# Tuning a helical minibinder against bacterial NusG

Target, the transcription termination/antitermination protein NusG: MSEERDMQWYVVHTYSGHENKVKTTIENTVKNRGMENIIEQVIVPTEDVVTTTKTGKEKMVQRKVFPSYVIVKMEMTDESWYVVRNTKGVTGFVGPGSKPVPLTVDEVRAMGIELPASKIVSGEIDLNPGDTVRVISGAFVDNVGEVEDVNIEKKEVKVYVNAFGRKALVTLGLENIEKI

Starting binder, 69 residues: QDERFRIRDLFMEAMLNYREYRYTGDERFLRAAMRIVERMRRRYGDFPLYRRYERYFRRIERYYRALQQ

Here is the predicted structure of the unmutated complex.
């Protein structure tokens, strides 16, 4: 079953202030119709903000980081589209020409949605032996090297880098490199 | 605190314009996205939150440079 490959993230526009109500309504409809395998997750992105009460105490308040938007992980079908589009408070899917266009992995990450490492590797990496990469974190940051081997299952890559004046074969996480 | 939310508002606006360009080919949207990227870099380039969006902005910039040639 490759259900994760059929699931994508979509941006849904709502009336301002309706984001949580839209989330709850979609979730209830999904449960009532048994559609959990088609509409898996509904997110209203927030950030914790420390604020000072009138009495001078500090408290943590969640503030919506993208007002008027709700993010939905779903398989796009006529039924799932209809459920989301017809939810009270939804004005439509966000996309060019009013078409629902899924977010890319980079866009999902930029919106602050945490992705499993397996999705980052399986969906977005075209990396082969012989490719040139730059190390973007860790002890070898800014080194440029050639890929020797890619292990998708371990999410690791073996890269030849120039370290301390000699060529060294190092094992790096796929999250620590970028293809040039 | 308001800068963090402004940064995210600018990211959303840039992302929406860039996505419109990628699917329609209308260069006005790429230029609009690039104007936002330039403002973001100038005003907020030193903010830690900017790093979250930097890779995405570099992609927009690469398409924009290709358009200028």
């Amino acid at each position: 079953m490759s259900e994760e490959r059929d699931m994508q993230w979509y941006v849904v526009h709502t009336y301002s202030g309706h984001e949580n109500k839209v989330k709850t309504t979609i979730e209830n409809t999904v449960k009532n119709r048994g559609m959990e395998n088609i509409i898996e997750q509904v997110i209203v992105p927030t950030e914790d903000v420390v604020t000072t009460t009138k009495t001078g105490k500090e408290k943590m308040v969640q503030r919506k980081v993208f007002p008027s938007y709700v993010i939905v992980k779903m398989e796009m079908t006529d039924e799932s589209w209809y459920v989301v589009r017809n939810t009270k408070g939804v004005t439509g899917f966000v996309g060019p020409g009013s078409k629902p266009v899924p977010l890319t992995v980079d866009e999902v990450r930029a919106m602050g949605i945490e992705l499993p490492a397996s999705k980052i590797v399986s969906g977005e990496i075209d990396l082969n032996p012989g490719d040139t990469v730059r190390v973007i974190s860790g002890a070898f940051v800014d080194n440029v090297g050639e890929v020797e081997d890619v292990n998708i299952e371990k999410k690791e890559v073996k890269v030849y880098v120039n370290a301390f004046g000699r060529k060294a074969l190092v094992t790096l996480g796929l999250e620590n490199i970028e293809k040039i | 605190q308001d800068e963090r939310f402004r940064i995210r508002d600018l990211f959303m606006e840039a992302m929406l314009n860039y996505r419109e360009y990628r699917y329609t080919g209308d260069e006005r949207f790429l230029r609009a996205a690039m104007r936002i990227v330039e403002r973001m870099r100038r005003r907020y380039g030193d903010f830690p939150l900017y790093r979250r969006y930097e890779r995405y902005f570099r992609r927009i910039e690469r398409y924009y440079r290709a358009l200028q040639q």

The site on NusG combined a hydrophobic stretch (Val65, Phe66, Tyr69), a proline-rich loop (Val94 to Leu103), and a helix carrying acidic Asp106 and Glu107 followed by Ala110 and Met111. Target Glu47 and Arg63 lay at one end. The binder covered this surface with helices 1 and 3. All structures and changes in binding described here were computed, and none was checked by experiment.

## 1. R4V+F5E+R8G+R52Q

These substitutions were expected to help, and the mutant became the incumbent. Binder Arg4 and Arg8 gave up their salt bridges to target Glu47, and the pose shifted. Val4 lay against target Arg63 and Val65, while Gly8 only grazed Val65 and Phe66. Glu5 met target Pro67, whereas Phe5 had covered Val49, Arg63 and Val65. In helix 3, Gln52 hydrogen-bonded to the backbone of target Ala110, which Arg52 had hardly reached.

Elsewhere, binder Leu16, Tyr23 and Tyr56 gained contacts with target Val94, Lys99 and Ala110, respectively. Smaller side chains may have let helix 1 settle better, but no one substitution could take the credit.

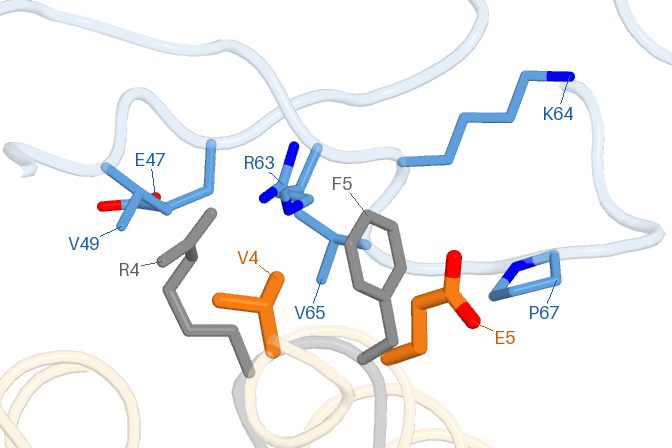
F5E and R4V near target Glu47, Arg63, Val65 and Pro67, with old side chains in gray, new ones in orange and target residues in blue. Only one of the repeated predictions is pictured each time, with dashes for its possible hydrogen bonds; the text counts only contacts that most of the models share.

## 2. G8F+R19T+L49V+R59K

This set was expected to hurt badly, and no reliable pose emerged. Binder Arg19 had hydrogen-bonded to the backbone of target Val101 and Pro102 and paired with Glu107, a network that short, neutral threonine could hardly reproduce. Phe8 may also have crowded target Val65 and Phe66. Lys59 kept the charge that had paired with target Asp106, and Val49 replaced a marginal contact. The individual effects could not be separated.

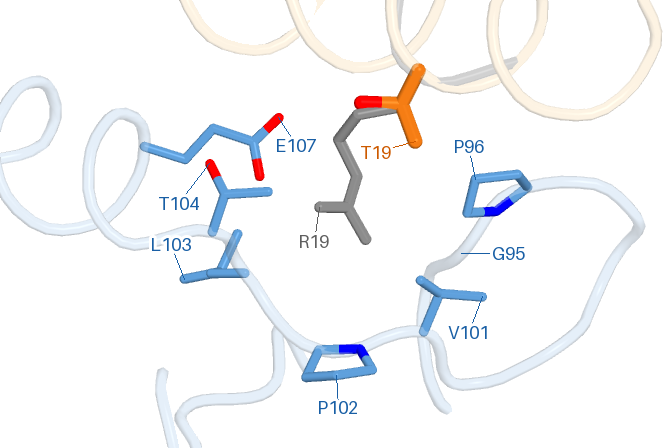
R19T, laid onto the earlier pose, near target Val101, Pro102 and Glu107.

## 3. R59L

Alone, R59L was expected to hurt severely. Arg59, in binder helix 3, had formed a salt bridge with target Asp106, and with leucine there the binder could not be placed with confidence. That pairing was probably an important anchor, since a hydrocarbon side chain offers a carboxylate neither charge nor hydrogen bonds.

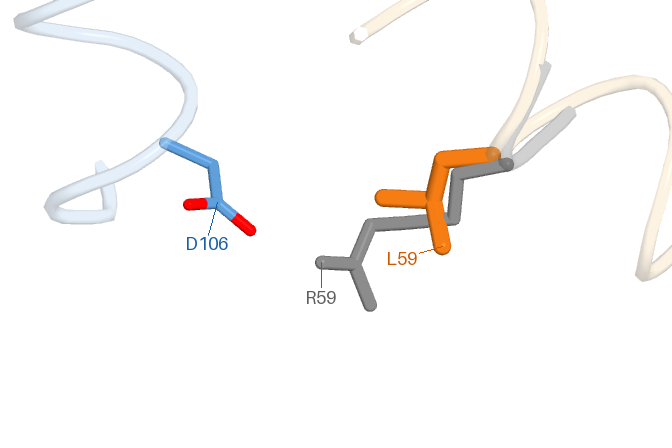
R59L, laid onto the earlier pose, beside target Asp106.

## 4. Q52R

Restoring the original arginine was expected to make little difference, so Gln52 stayed. Binder Arg52 traded the hydrogen bond to the target's Ala110 backbone for a salt bridge with Glu47 and packing against Ala110 and Gly112. Binder Tyr56 lost touch with Ala110. The exchange looked roughly even, suggesting that the first mutant's gain came mainly from its helix 1 substitutions.

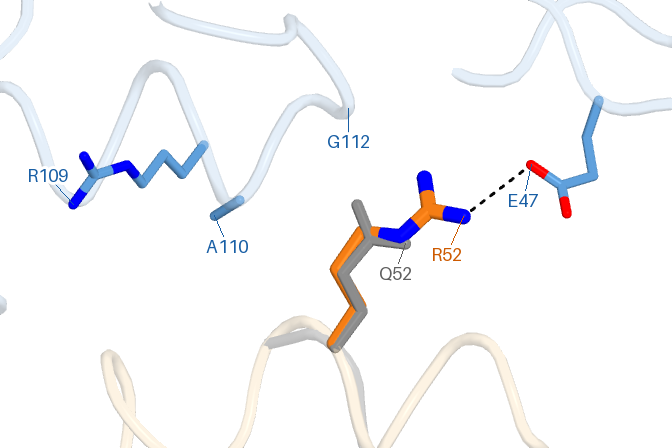
Q52R among target Glu47, Ala110 and Gly112.

## 5. F11Y+M12L+Y23N+Q52Y

Together these were expected to hurt greatly, and the complex had no dependable model. Binder Phe11 and Met12 had shared target Phe66, Tyr23 had engaged target Pro96 and Lys99, and Gln52 had bonded to the target's Ala110 backbone. A hydroxyl in a hydrophobic patch, a branched replacement for flexible methionine, a lost ring at 23 or added bulk at 52 could each have contributed.

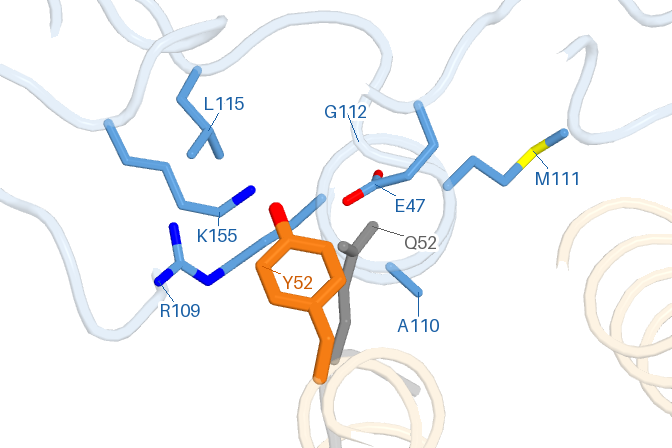
Q52Y, laid onto the earlier pose, near target Glu47, Ala110 and Gly112.

## 6. D9E+F11L+E20I+Q52R

This combination was expected to hurt and was dropped. Binder Leu11 kept target Phe66 but lacked the phenyl ring's reach to Ala110 and Met111. Ile20 rested on target Gly95 and Pro96, Arg52 again paired with target Glu47, and Glu9 remained peripheral.

The pose moved. Binder Arg19 gained a salt bridge to target Asp142 but lost its bond to the Val101 backbone, and binder Val4 and Met15 left target Val65 and Leu103. Since Q52R alone had been neutral, thinner packing at 11 and the loss of Glu20 were likelier suspects.

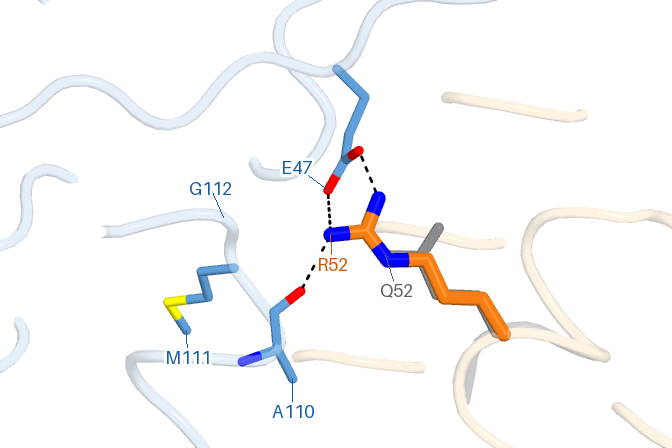
Q52R near target Glu47, Ala110, Met111 and Gly112.

## 7. E20D

Shortening this helix 1 acid by one methylene was expected to hurt. Binder Glu20 had lain against target Pro96, which Asp20 scarcely reached. With the charge unchanged, length seemed to matter, although aspartate's weaker preference for helices may also have counted.

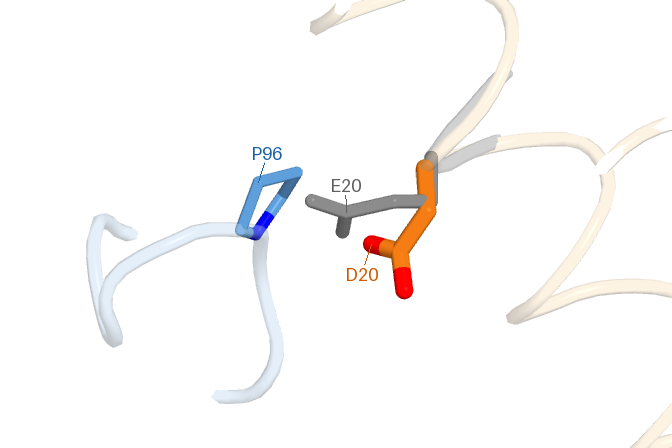
E20D beside target Pro96.

## 8. E20K

Reversing the charge was expected to hurt far more, and it left no trustworthy pose. Lysine is long enough to reach target Pro96, so length alone could not explain the preference for Glu20. A positive charge might have been unwelcome near target Lys99 or the binder's own Arg19. Taken with E20D, this suggested a need for both reach and a suitable charge.

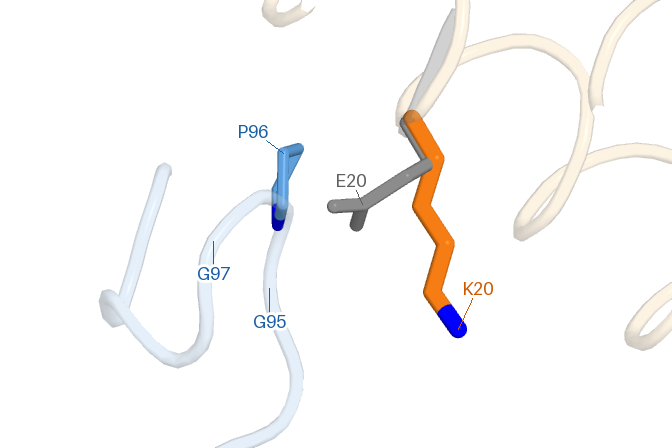
E20K, laid onto the earlier pose, by target Gly95, Pro96 and Gly97.

## 9. F57L

F57L was expected to help, and it was carried forward. Neither side chain at this helix 3 position touched the target consistently, and the modelled interface even lost contacts from binder Phe11 to target Met111 and from binder Tyr23 to target Lys99. The contacts did not explain the gain. A change in the binder's own packing was one possibility.

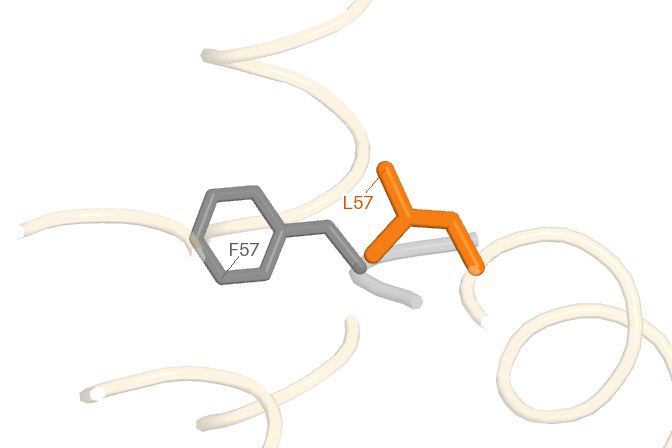
F57L, with no target residue near enough to be drawn.

## 10. Y53F

Removing this hydroxyl was also expected to help, giving a new incumbent. Binder Phe53, in helix 3, sat against target Phe66 and Ala110 just as tyrosine had, while binder Val4 gained contact with target Glu47. A plain ring probably suited these nonpolar neighbours better, because sheltering a hydroxyl from water is costly unless it finds a partner.

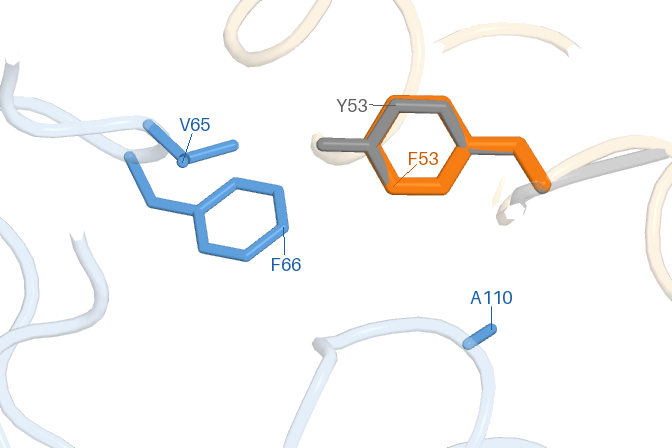
Y53F next to target Val65, Phe66 and Ala110.

## 11. D9S

No real change was expected from D9S, and it was not kept. Asp9, in binder helix 1, had leaned on target Pro67, while serine only brushed Pro67 and Val65. Neither the charge nor this peripheral contact appeared to contribute much.

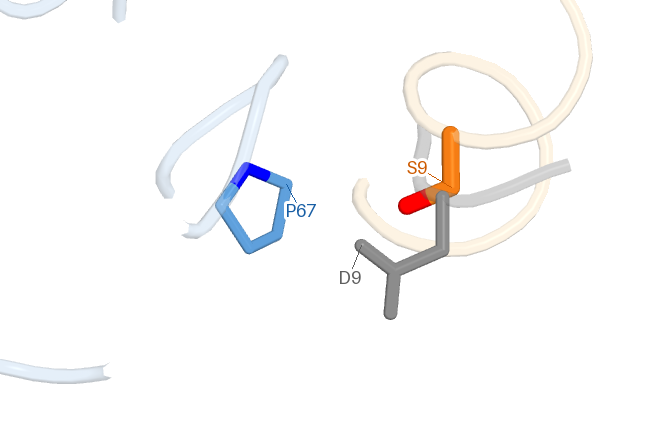
D9S beside target Pro67.

## 12. V4Y+Y18K+R19M+Q52I

The mutant's substitutions were expected to hurt heavily. In a shifted pose, binder Met19 touched target Pro96 and Val101 but could not replace arginine's backbone hydrogen bonds or its salt bridge to Glu107. Lys18 paired with target Glu146, where Tyr18 had bonded to Asp142. Ile52 left target Ala110 for Glu47, and Tyr4 kept target Arg63 and reached Val49 but lost Glu47 and Val65.

Binder Glu20 also lost a bond to the target's Gly97 backbone, and binder Phe53 slid from Ala110 to Val65. A new salt bridge from binder Arg22 to target Glu107 evidently did not compensate. Both mutants lacking Arg19 fared very poorly, though neither isolated it.

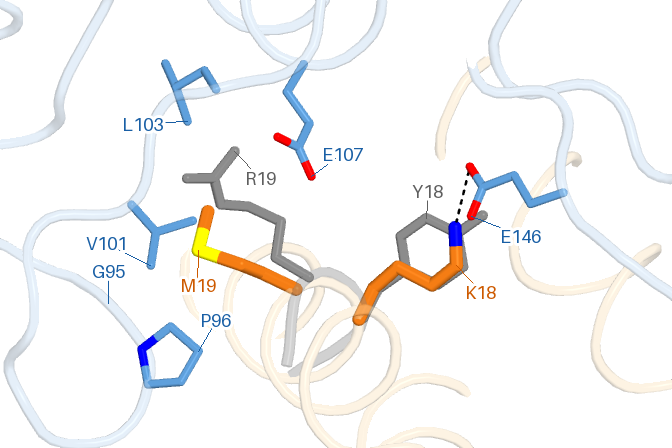
R19M and Y18K with target Pro96, Val101, Glu107 and Glu146.

## 13. L16I

This swap of isomers was expected to leave binding about the same, and Leu16 remained. Both side chains reached from binder helix 1 to target Val94, so the contact seemed indifferent to where the chain branched.

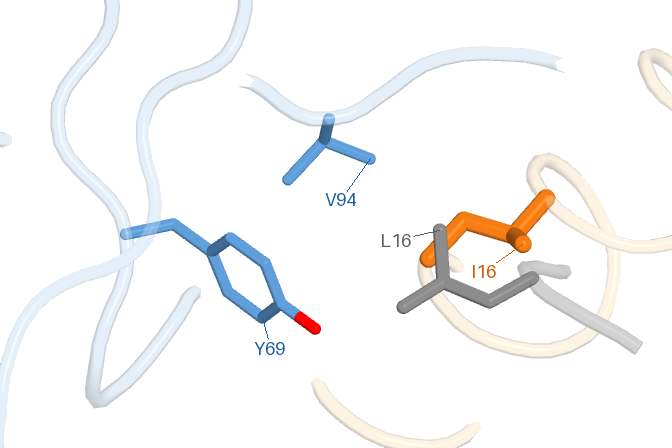
L16I near target Tyr69 and Val94.

## 14. Q68M

Q68M was expected neither to help nor to hurt, and the incumbent stood. Position 68, at the end of binder helix 3, made no lasting target contact with either residue, so the added hydrophobicity had nothing obvious to engage.

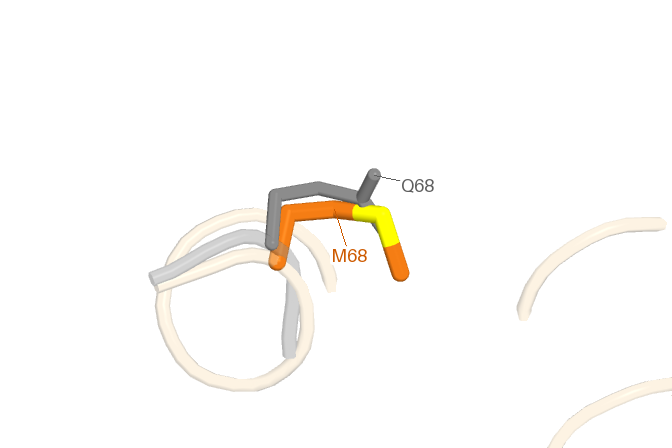
Q68M, with no target residue within drawing range.

## 15. R41K

The expected effect of R41K was negligible, and it was set aside. The substitution preserved a positive charge in binder helix 2, where neither side chain steadily engaged NusG.

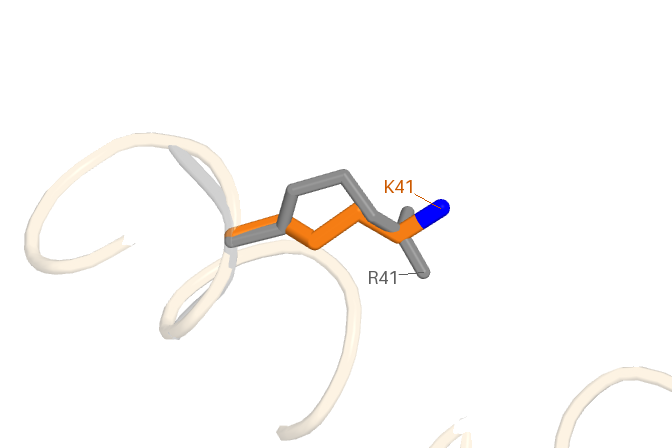
R41K, with no target residue close enough to show.

## 16. V4L+G8A+F53Y+R55S

These substitutions were expected to hurt a great deal. Binder Ala8 packed against target Val65 and Phe66 more than glycine had, but Leu4 kept only target Arg63, losing Glu47 and Val65. Tyr53 held target Phe66 without Ala110, and Ser55 gave up a faint contact with target Asp106. Binder Arg19 also came off target Pro96.

Undoing Y53F probably accounted for some of the loss. Extra bulk at 4 and 8 may have added to it by propping helix 1 away from the surface.

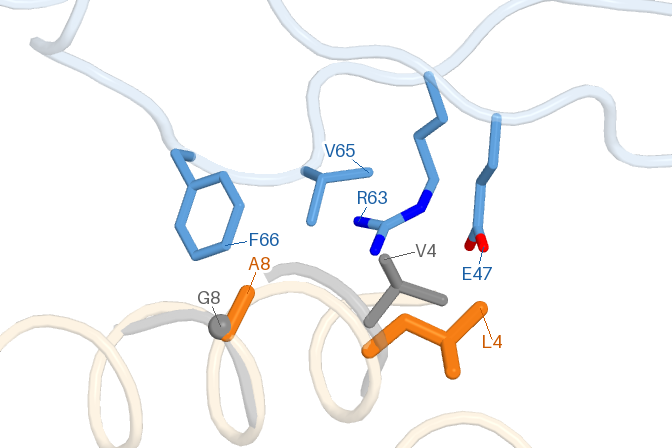
V4L and G8A facing target Glu47, Arg63, Val65 and Phe66.

## The final design and what NusG favors

The best design carried R4V+F5E+R8G+R52Q+Y53F+F57L. Its modelled interface was confident, and it was predicted to bind far better than the start.

Final binder: QDEVERIGDLFMEAMLNYREYRYTGDERFLRAAMRIVERMRRRYGDFPLYRQFERYLRRIERYYRALQQ

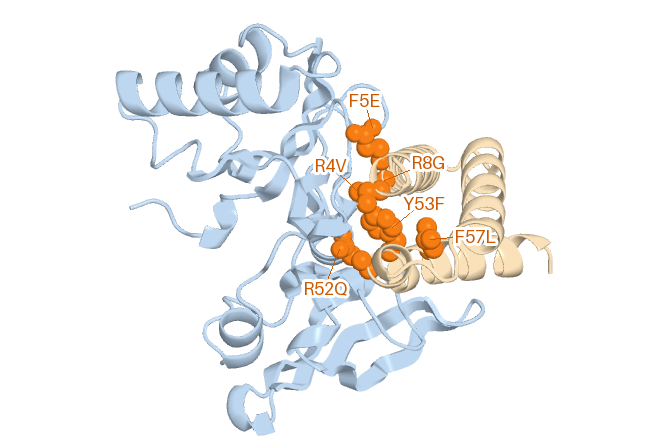
The final complex, with NusG in pale blue, the binder in pale orange and side chains that differ from the start as orange spheres.

The predictions favored a nonpolar centre, with binder Phe11, Met12, Met15 and Phe53 covering target Phe66, Tyr69, Leu103, Ala110 and Met111, and either leucine or isoleucine at 16 against Val94. Phenylalanine was preferred to tyrosine at 53, and leucine to phenylalanine at 57, outside the interface.

Around that centre, they favored long, charged side chains on the binder. Arg59 paired with target Asp106 and Asp142, Glu20 met target Pro96 and the Gly97 backbone, and Arg19 linked target Glu107 to the Val101 and Pro102 backbone. Binder tyrosines 18, 23 and 56 added hydrogen bonds to target Asp142, Lys99 and Glu107, while position 52 accepted glutamine or arginine.

The clearest things to avoid were leucine at binder position 59 and a shorter or positive residue at 20. Keeping Arg19, and keeping positions 4 and 8 small opposite target Val65, also appeared favorable, though that evidence came only from combined substitutions.